# A nanobody against an Idiomarina 4'-phosphopantetheinyl transferase domain

A tyrosine projecting from a helix marked this site on the 4'-phosphopantetheinyl transferase domain-containing protein from Idiomarina. Around it lay a glutamate on the same helix, a strand with accessible backbone, and several loops.

Target sequence: MTETDISVKKDDNGAPQLSIADTNAYCSISHKNNCVVAGYSAAYPIGVDVENLESNKDYRRIREHYAHAFLKGVTTKEAFFYRWTLAEAYAKASGQPLLEILAQPFEPTDNLHYITISNFLVCTYVEANRDKFQRPKIIRL

Starting nanobody: QVQLVESGGGLVQAGGSLRLSCAASGSISSFVVTGWYRQAPGKQRELVAAIFILGSIDYADSVKGRFTLSRDNAKNTVYLQMNSLKPEDTAVYYCNVNHEGTYWGQGTQVTVSS

A model of the two together, with the target as the first chain:
């Protein structure tokens, strides 16, 4: 990958957006507060999502709505953001609507990676065969 | 890469107790999530309990009040204390970690006789 294959611009709301020149490659971007994360894969669809673990946003309505599906057993804010960032990253990688993902049971998967950066939780999902999946390389700018 | 070693499984009568241990090769205080799943024959693997990096703990409804998850950062070990065991708790119990990837232990059998 070269730097000329990827560009970043802001939309009308100031949110960062990615574009790639290489039509065989995949990218995803997410931001929260002052944290921006981006993922790139030359071979497989990829999705990233970031959330602030110190957020005071009320997640309870969403949790209750999907408590018998994707969010079954989720009772804490940390568990909610763990599941939520996966749903978002998976939606971005797969192209499936988020609400359809949330309406299905949670299934453990090996195609995801979590890190924390300060108070931010980051999930990366790569839609790859398990035998071909490689761990993401983390680069801070 | 994280290596996970489970221990503490076995055969116990209904109403009894067992404590499962999961020893990790890395610092467990930095893991985004550490927990236990279980799988009974013919069933899907299900979450039993998980502890998250900031210390929050979630339990499956079927084990609340009977199971307690804890961690010992000095020993890099996570424990599942299982009290008031029932035959439906019979399963292979797997330690699970997510820290820059997903890692599973090899599993430890728990069998609860009626």
């Amino acid at each position: 990958m070269t730097e000329t294959d990827i560009s970043v611009k802001k939309d009308d709301n100031g949110a960062p957006q990615l574009s790639i020149a290489d039509t065989n490659a995949y990218c995803s971007i997410s931001h929260k507060n002052n944290c921006v994360v981006a993922g790139y894969s030359a071979a497989y669809p990829i999705g990233v999502d970031v959330e602030n673990l110190e957020s005071n946003k009320d997640y309870r309505r969403i949790r209750e709505h999907y408590a018998h599906a994707f969010l079954k057993g989720v009772t804490t804010k940390e568990a909610f953001f763990y599941r939520w960032t996966l749903a978002e990253a998976y939606a971005k990688a797969s192209g499936q609507p988020l609400l359809e993902i949330l309406a299905q049971p949670f299934e453990p998967t090996d195609n995801l990676h979590y890190i924390t950066i300060s108070n931010f939780l980051v999930c990366t999902y790569v839609e790859a065969n398990r035998d071909k999946f490689q761990r993401p390389k983390i680069i801070r700018l | 890469q994280v290596q996970l070693v489970e221990s503490g499984g076995g055969l116990v009568q209904a109403g009894g107790s067992l404590r499962l241990s999961c020893a990790a090769s890395g610092s467990i205080s930095s893991f985004v999530v550490t927990g236990w799943y279980r799988q009974a024959p013919g069933k899907q693997r299900e979450l039993v309990a998980a502890i998250f990096i900031l210390g929050s703990i979630d339990y499956a409804d079927s084990v609340k009040g009977r199971f307690t998850l804890s961690r010992d950062n000095a020993k890099n070990t996570v424990y599942l204390q299982m009290n008031s065991l029932k035959p439906e708790d019979t399963a292979v119990y797997y330690c699970n970690v997510n820290h820059e990837g997903t890692y599973w232990g090899q599993g430890t059998q728990v069998t609860v006789s009626s």

Numbering ran sequentially along each chain and followed no antibody scheme. All structures and binding effects here were computed, and would need experiments to confirm them.

At the start, binder V32, V33 and F52 gathered around that tyrosine, target Y82. CDR2 engaged target T75, T76 and E78, while CDR3 met the strand at Y114. Each round edited the parent, meaning the best design so far.

## CDR1, CDR2 and the target helix

In round 1, provided V33→A and D58→S were both present, the binder's hold was predicted to tighten. The smaller A33 still rested against target Y82. Binder D58 had hydrogen-bonded to target T75 and T76, whereas S58 bonded to T75 and the G73 backbone. Binder S56 picked up the bond to T76 but lost its packing on E78. Binder N98 also gained a bond to target Y82, and Y37 reached target F106. The shorter, neutral serine may have let CDR2 settle differently, although it was never tested alone. Both edits were carried forward.

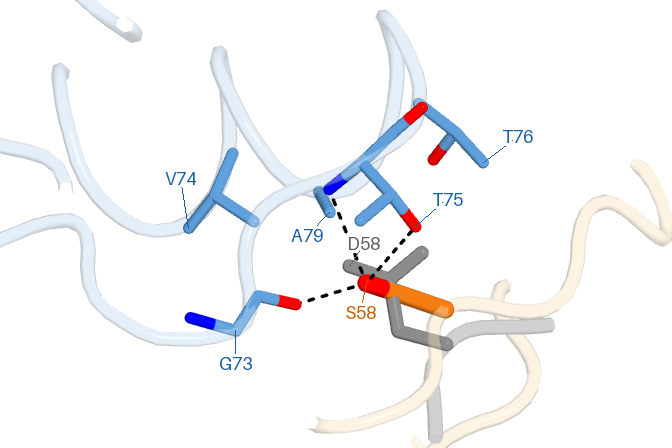
D58→S beside target G73, T75 and T76, with the old side chain gray, the new one orange and target residues blue. Throughout, dashed lines are the polar contacts of just the one model drawn; the description keeps to bonds found in a majority of the models.

In round 2, the combination of F52→Y, G55→Y and S56→G was predicted to weaken binding greatly. In the parent, F52 lay against target E78, A79 and Y82, S56 hydrogen-bonded to T76 and E78, and G55 grazed E78. The variant could not be placed reliably, so its contacts were unknown. Added bulk near the helix and loss of the serine hydroxyl were both plausible causes. The parent stayed.

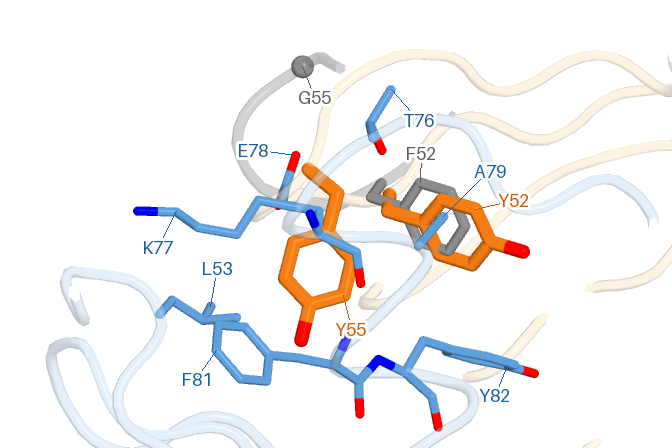
G55→Y and F52→Y laid onto the parent's pose, near target E78, A79 and Y82.

In round 3, V32→E, G55→A and Y103→L sharply weakened modelled binding and were dropped. Binder V32 had nestled among target Y82, Y114, I115 and L121, and binder Y103 had packed against and hydrogen-bonded to target R135. No dependable pose emerged. Burying a carboxylate among nonpolar side chains is costly, which made E32 a suspect without clearing the other edits.

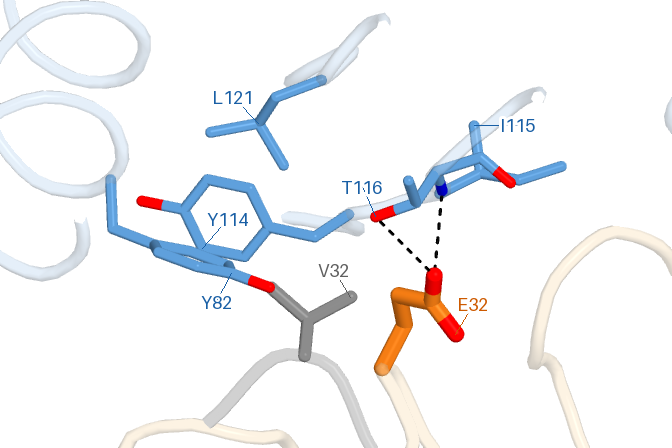
V32→E among target Y82, Y114, I115 and L121.

With S56→A, I57→S and G101→E present in round 4, the hold was expected to loosen severely. Binder I57 and G101 had only skimmed the target, whereas S56 had bonded to target T76 and E78. Alanine has no hydroxyl to offer them, and replacing glycine may have strained CDR3, but the pose was too uncertain to tell. The parent was retained.

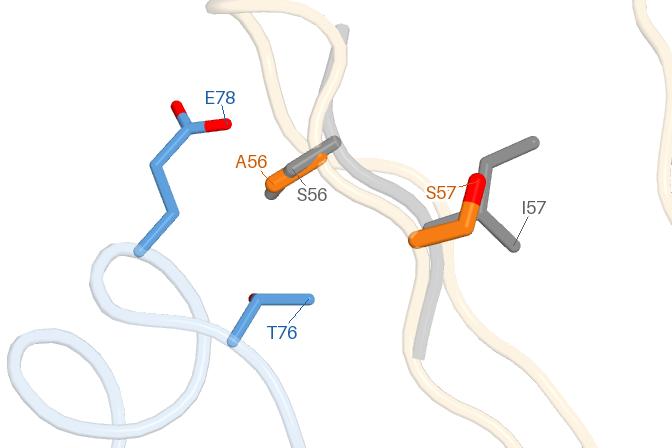
S56→A and I57→S overlaid on the parent's pose, beside target T76 and E78.

## CDR3 and the target strand

In round 5, H99→E alone was predicted to weaken binding and was set aside. Both histidine and glutamate made only marginal contact with target Y114, so the contacts did not explain the loss.

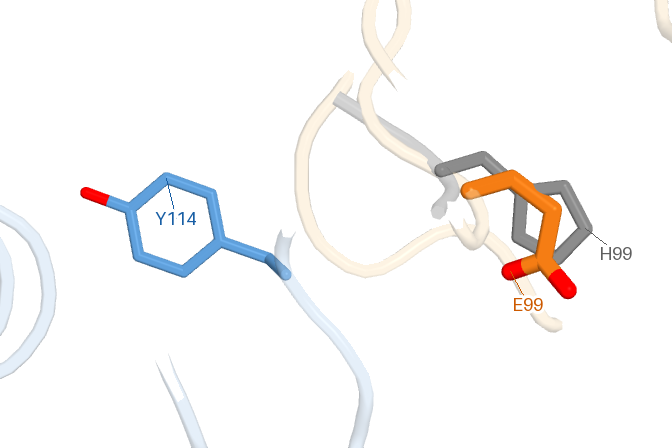
H99→E near target Y114.

In round 6, S58→E, H99→E and E100→N together improved computed binding. Binder E58 gave up the serine's hydrogen bonds, lay against target G73 and V74, and formed a salt bridge with R83. Binder N100 kept the backbone pairing with target Y114 and the packing on I115, left H113, and added contact with R135 and a hydrogen bond to the P136 backbone. An amide can donate to a backbone carbonyl, which a charged glutamate cannot.

Elsewhere, binder S56 traded its bond to target T76 for packing on E78, and Y37 left target F106. All three edits entered the parent. Since H99→E had been unfavorable alone, the gain probably came from one or both of its companions.

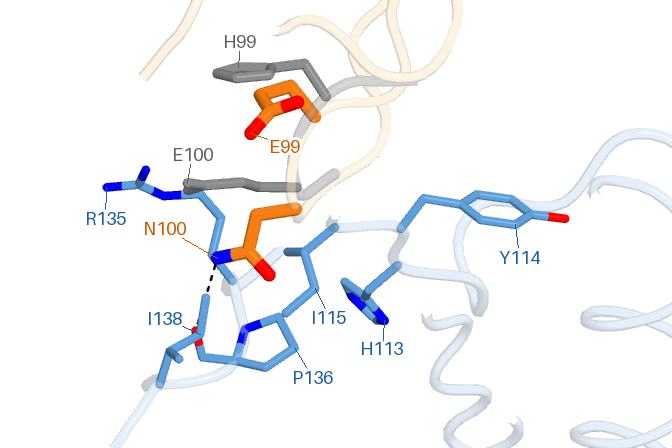
E100→N and H99→E with target Y114, I115, R135 and P136.

Once T102→Q was added in round 7, the predicted hold tightened again. Binder T102 had touched target D110 and bonded to the L112 backbone. The longer Q102 reached the T109 backbone and used its own backbone to bond to R135. Binder N98 switched from target Y82 to the backbones of L112 and Y114, N100 gained a backbone bond to target R135, and W104 lost its packing on target P108. This single edit seemed to work by reorganizing the hydrogen bonds across CDR3, and it was kept.

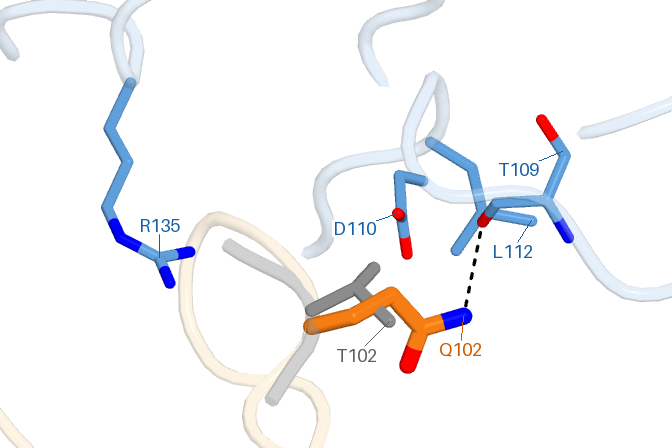
T102→Q among target T109, D110, L112 and R135.

In round 8, the pairing of Y59→S and N100→E was predicted to weaken binding greatly and was discarded. Binder position 59 lost its faint contact with target G73. E100 gained a salt bridge to target R140 but lost the asparagine's bonds to Y114, R135 and P136, while binder N98 left the strand backbone for target Y82. A new charge pair apparently could not replace that network. Earlier parents had carried E100 with the Y114 pairing intact, however, so context or Y59→S may have mattered too.

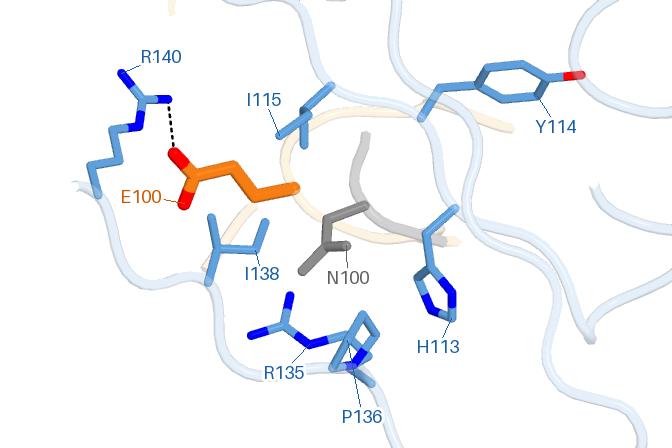
N100→E with target Y114, R135, P136 and R140.

## The helix and strand faces together

In round 9, I53→R and N100→F weakened predicted binding by a wide margin, and neither was kept. Binder I53 had rested on target T116 and bonded through its backbone to E78. The variant had no trustworthy pose. Phenylalanine could not have reproduced the amide bond from N100 to target P136, and arginine introduced charge where a nonpolar side chain had packed, so either could have contributed.

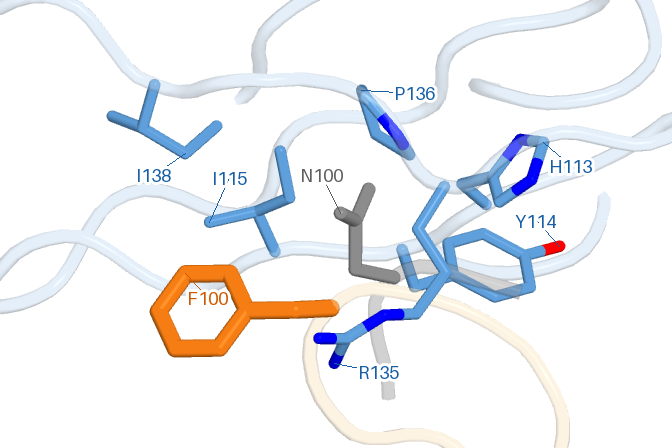
N100→F near target Y114, I115, P136 and I138.

With F52→L, I57→V and Q102→H in place in round 10, the modelled hold became far looser, and the parent stood. No clear pose was found. Leucine removed the flat ring that had covered target E78, A79 and Y82, and histidine may have lacked glutamine's reach to the target T109 backbone. Binder I57 had been peripheral.

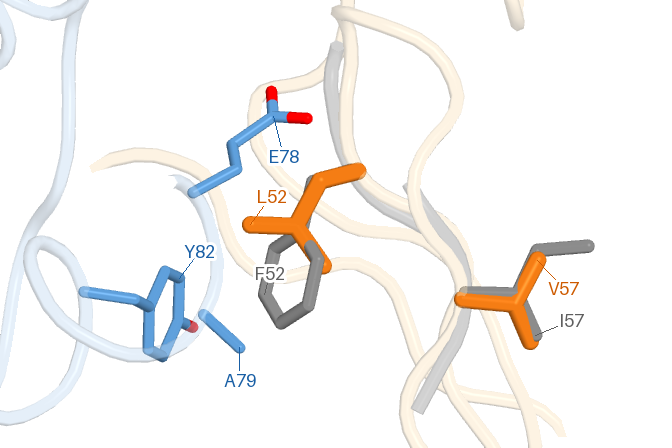
F52→L and I57→V laid onto the parent's pose, near target E78, A79 and Y82.

In round 11, the reversion A33→V was predicted to leave binding about unchanged. Either side chain contacted target Y82, although with valine the neighboring binder V32 lost its own contact with that ring. This hinted that D58→S had mattered more in round 1, though the background had since changed. A33 stayed.

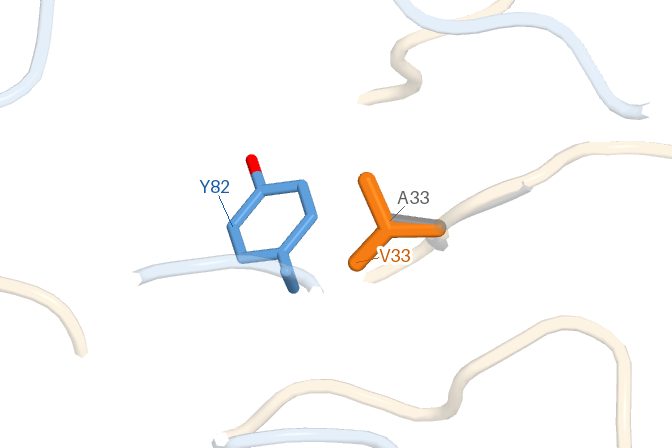
A33→V beside target Y82.

In round 12, S56→H, N100→V and Y103→E greatly reduced computed binding and were not adopted. Each replaced a hydrogen-bonding binder residue: S56 at target E78, N100 at P136 and Y103 at R135. Glutamate might in principle have paired with that arginine, but no reliable pose supported the idea. Disturbing CDR2 and CDR3 together probably cost too many polar contacts.

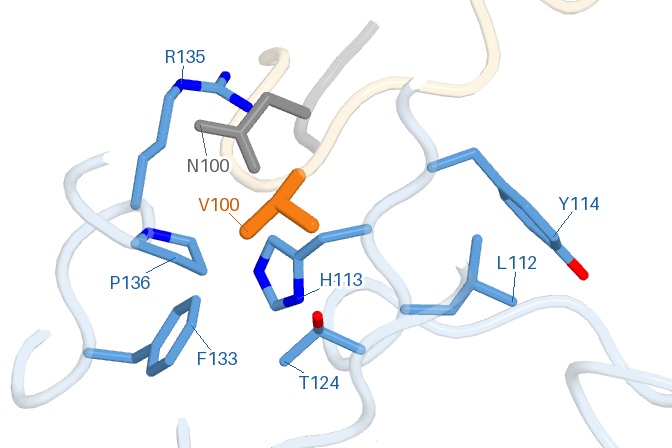
N100→V overlaid on the parent's pose, with target Y114, R135 and P136.

## The rim at target R135

In round 13, with I57→V and Y103→F present, the grip was expected to stay about the same. Binder V57, like isoleucine, only brushed the target loop around T76. F103 lost the hydrogen bond to target R135 but still lay against it. The parent was unchanged, and I57→V now looked the least likely cause of the loss in round 10.

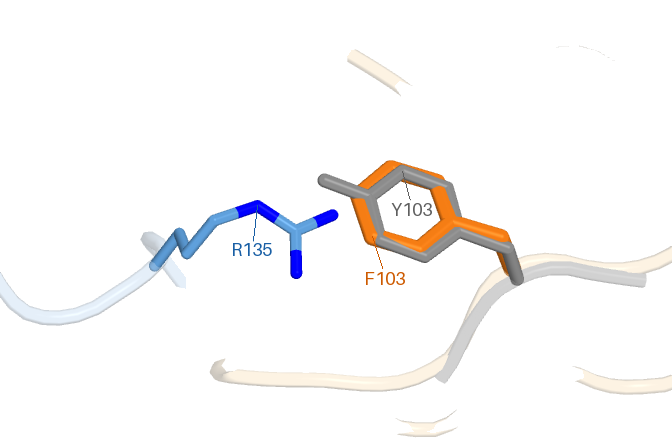
Y103→F beside target R135.

In round 14, Y103→F alone was predicted to make little difference to binding. The ring again stayed on target R135 without the hydrogen bond, and binder Q102 gained contact with target L112. The hydroxyl therefore seemed dispensable, but removing it offered no clear gain, and Y103 remained.

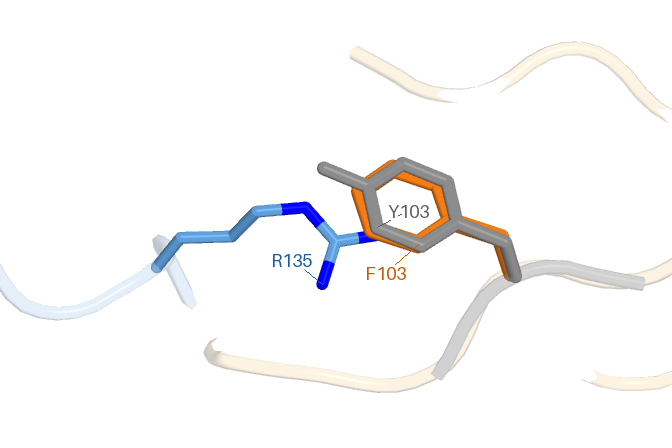
Y103→F with target R135.

## CDR2 and its neighbors around target E78 and Y82

In round 15, G55→E, S56→F and N100→S severely weakened modelled binding, leaving no credible pose and the parent in place. Glutamate at binder position 55 may have been repelled by target E78, while phenylalanine put bulk where S56 had bonded to that carboxylate. Serine at binder position 100 may also have been too short to reach target P136.

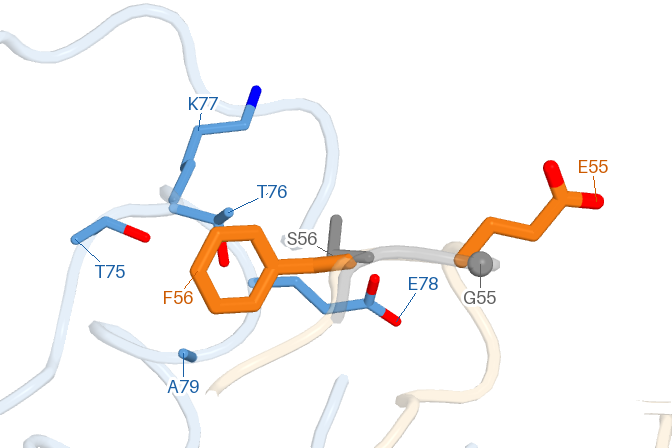
S56→F and G55→E laid onto the parent's pose, near target T76, K77 and E78.

With V32→M, I57→L and E58→T present in round 16, the predicted hold loosened greatly, and the edits were dropped. Binder V32 had fitted against target Y82, Y114 and I115, and I57 had hardly met T76. In this parent, E58 only rested on target A79, without its earlier salt bridge. The longer methionine may have crowded the valine's niche, but the variant's placement was too uncertain to confirm it.

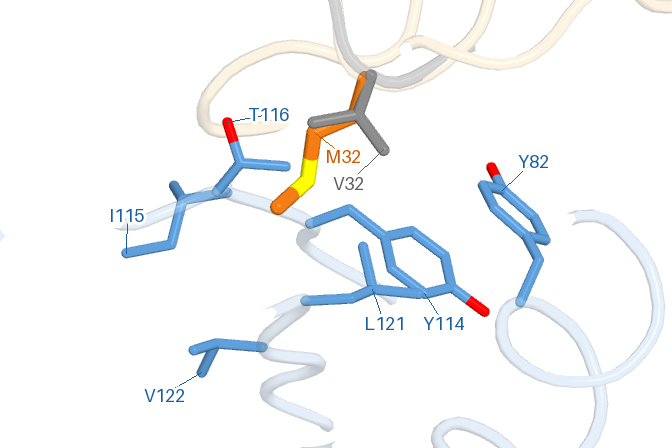
V32→M overlaid on the parent's pose, among target Y82, Y114, I115 and L121.

## The whole interface

The best design was the one from round 7, carrying V33→A, D58→E, H99→E, E100→N and T102→Q relative to the start. It was predicted to bind far better than the starting nanobody, and its interface was modelled with confidence.

Final nanobody: QVQLVESGGGLVQAGGSLRLSCAASGSISSFVATGWYRQAPGKQRELVAAIFILGSIEYADSVKGRFTLSRDNAKNTVYLQMNSLKPEDTAVYYCNVNENGQYWGQGTQVTVSS

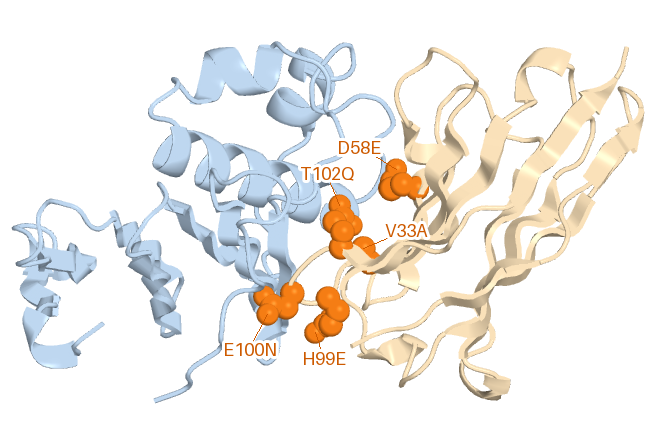
The final complex, with the target pale blue, the binder pale orange and side chains that differ from the start as orange spheres.

Around target Y82, the predictions favored compact nonpolar packing, with valine at binder position 32, alanine or valine at 33, and phenylalanine at 52. At target E78, they favored a CDR2 turn offering backbone hydrogen bonds from I53, L54 and S56, along with a small G55 and the S56 hydroxyl. Every variant that altered 32, 52, 55 or 56 fared far worse, though always alongside other edits.

Along the target strand and adjacent loops, the predictions favored neutral amides at binder N98, N100 and Q102, all bonding to target backbone. Only Q102 had its benefit isolated. Either tyrosine or phenylalanine suited binder position 103 against target R135, and position 57 tolerated valine. The results argued against charge or extra length at binder position 32, bulk or acid in the turn facing target E78, and giving up CDR3's backbone contacts for a salt bridge.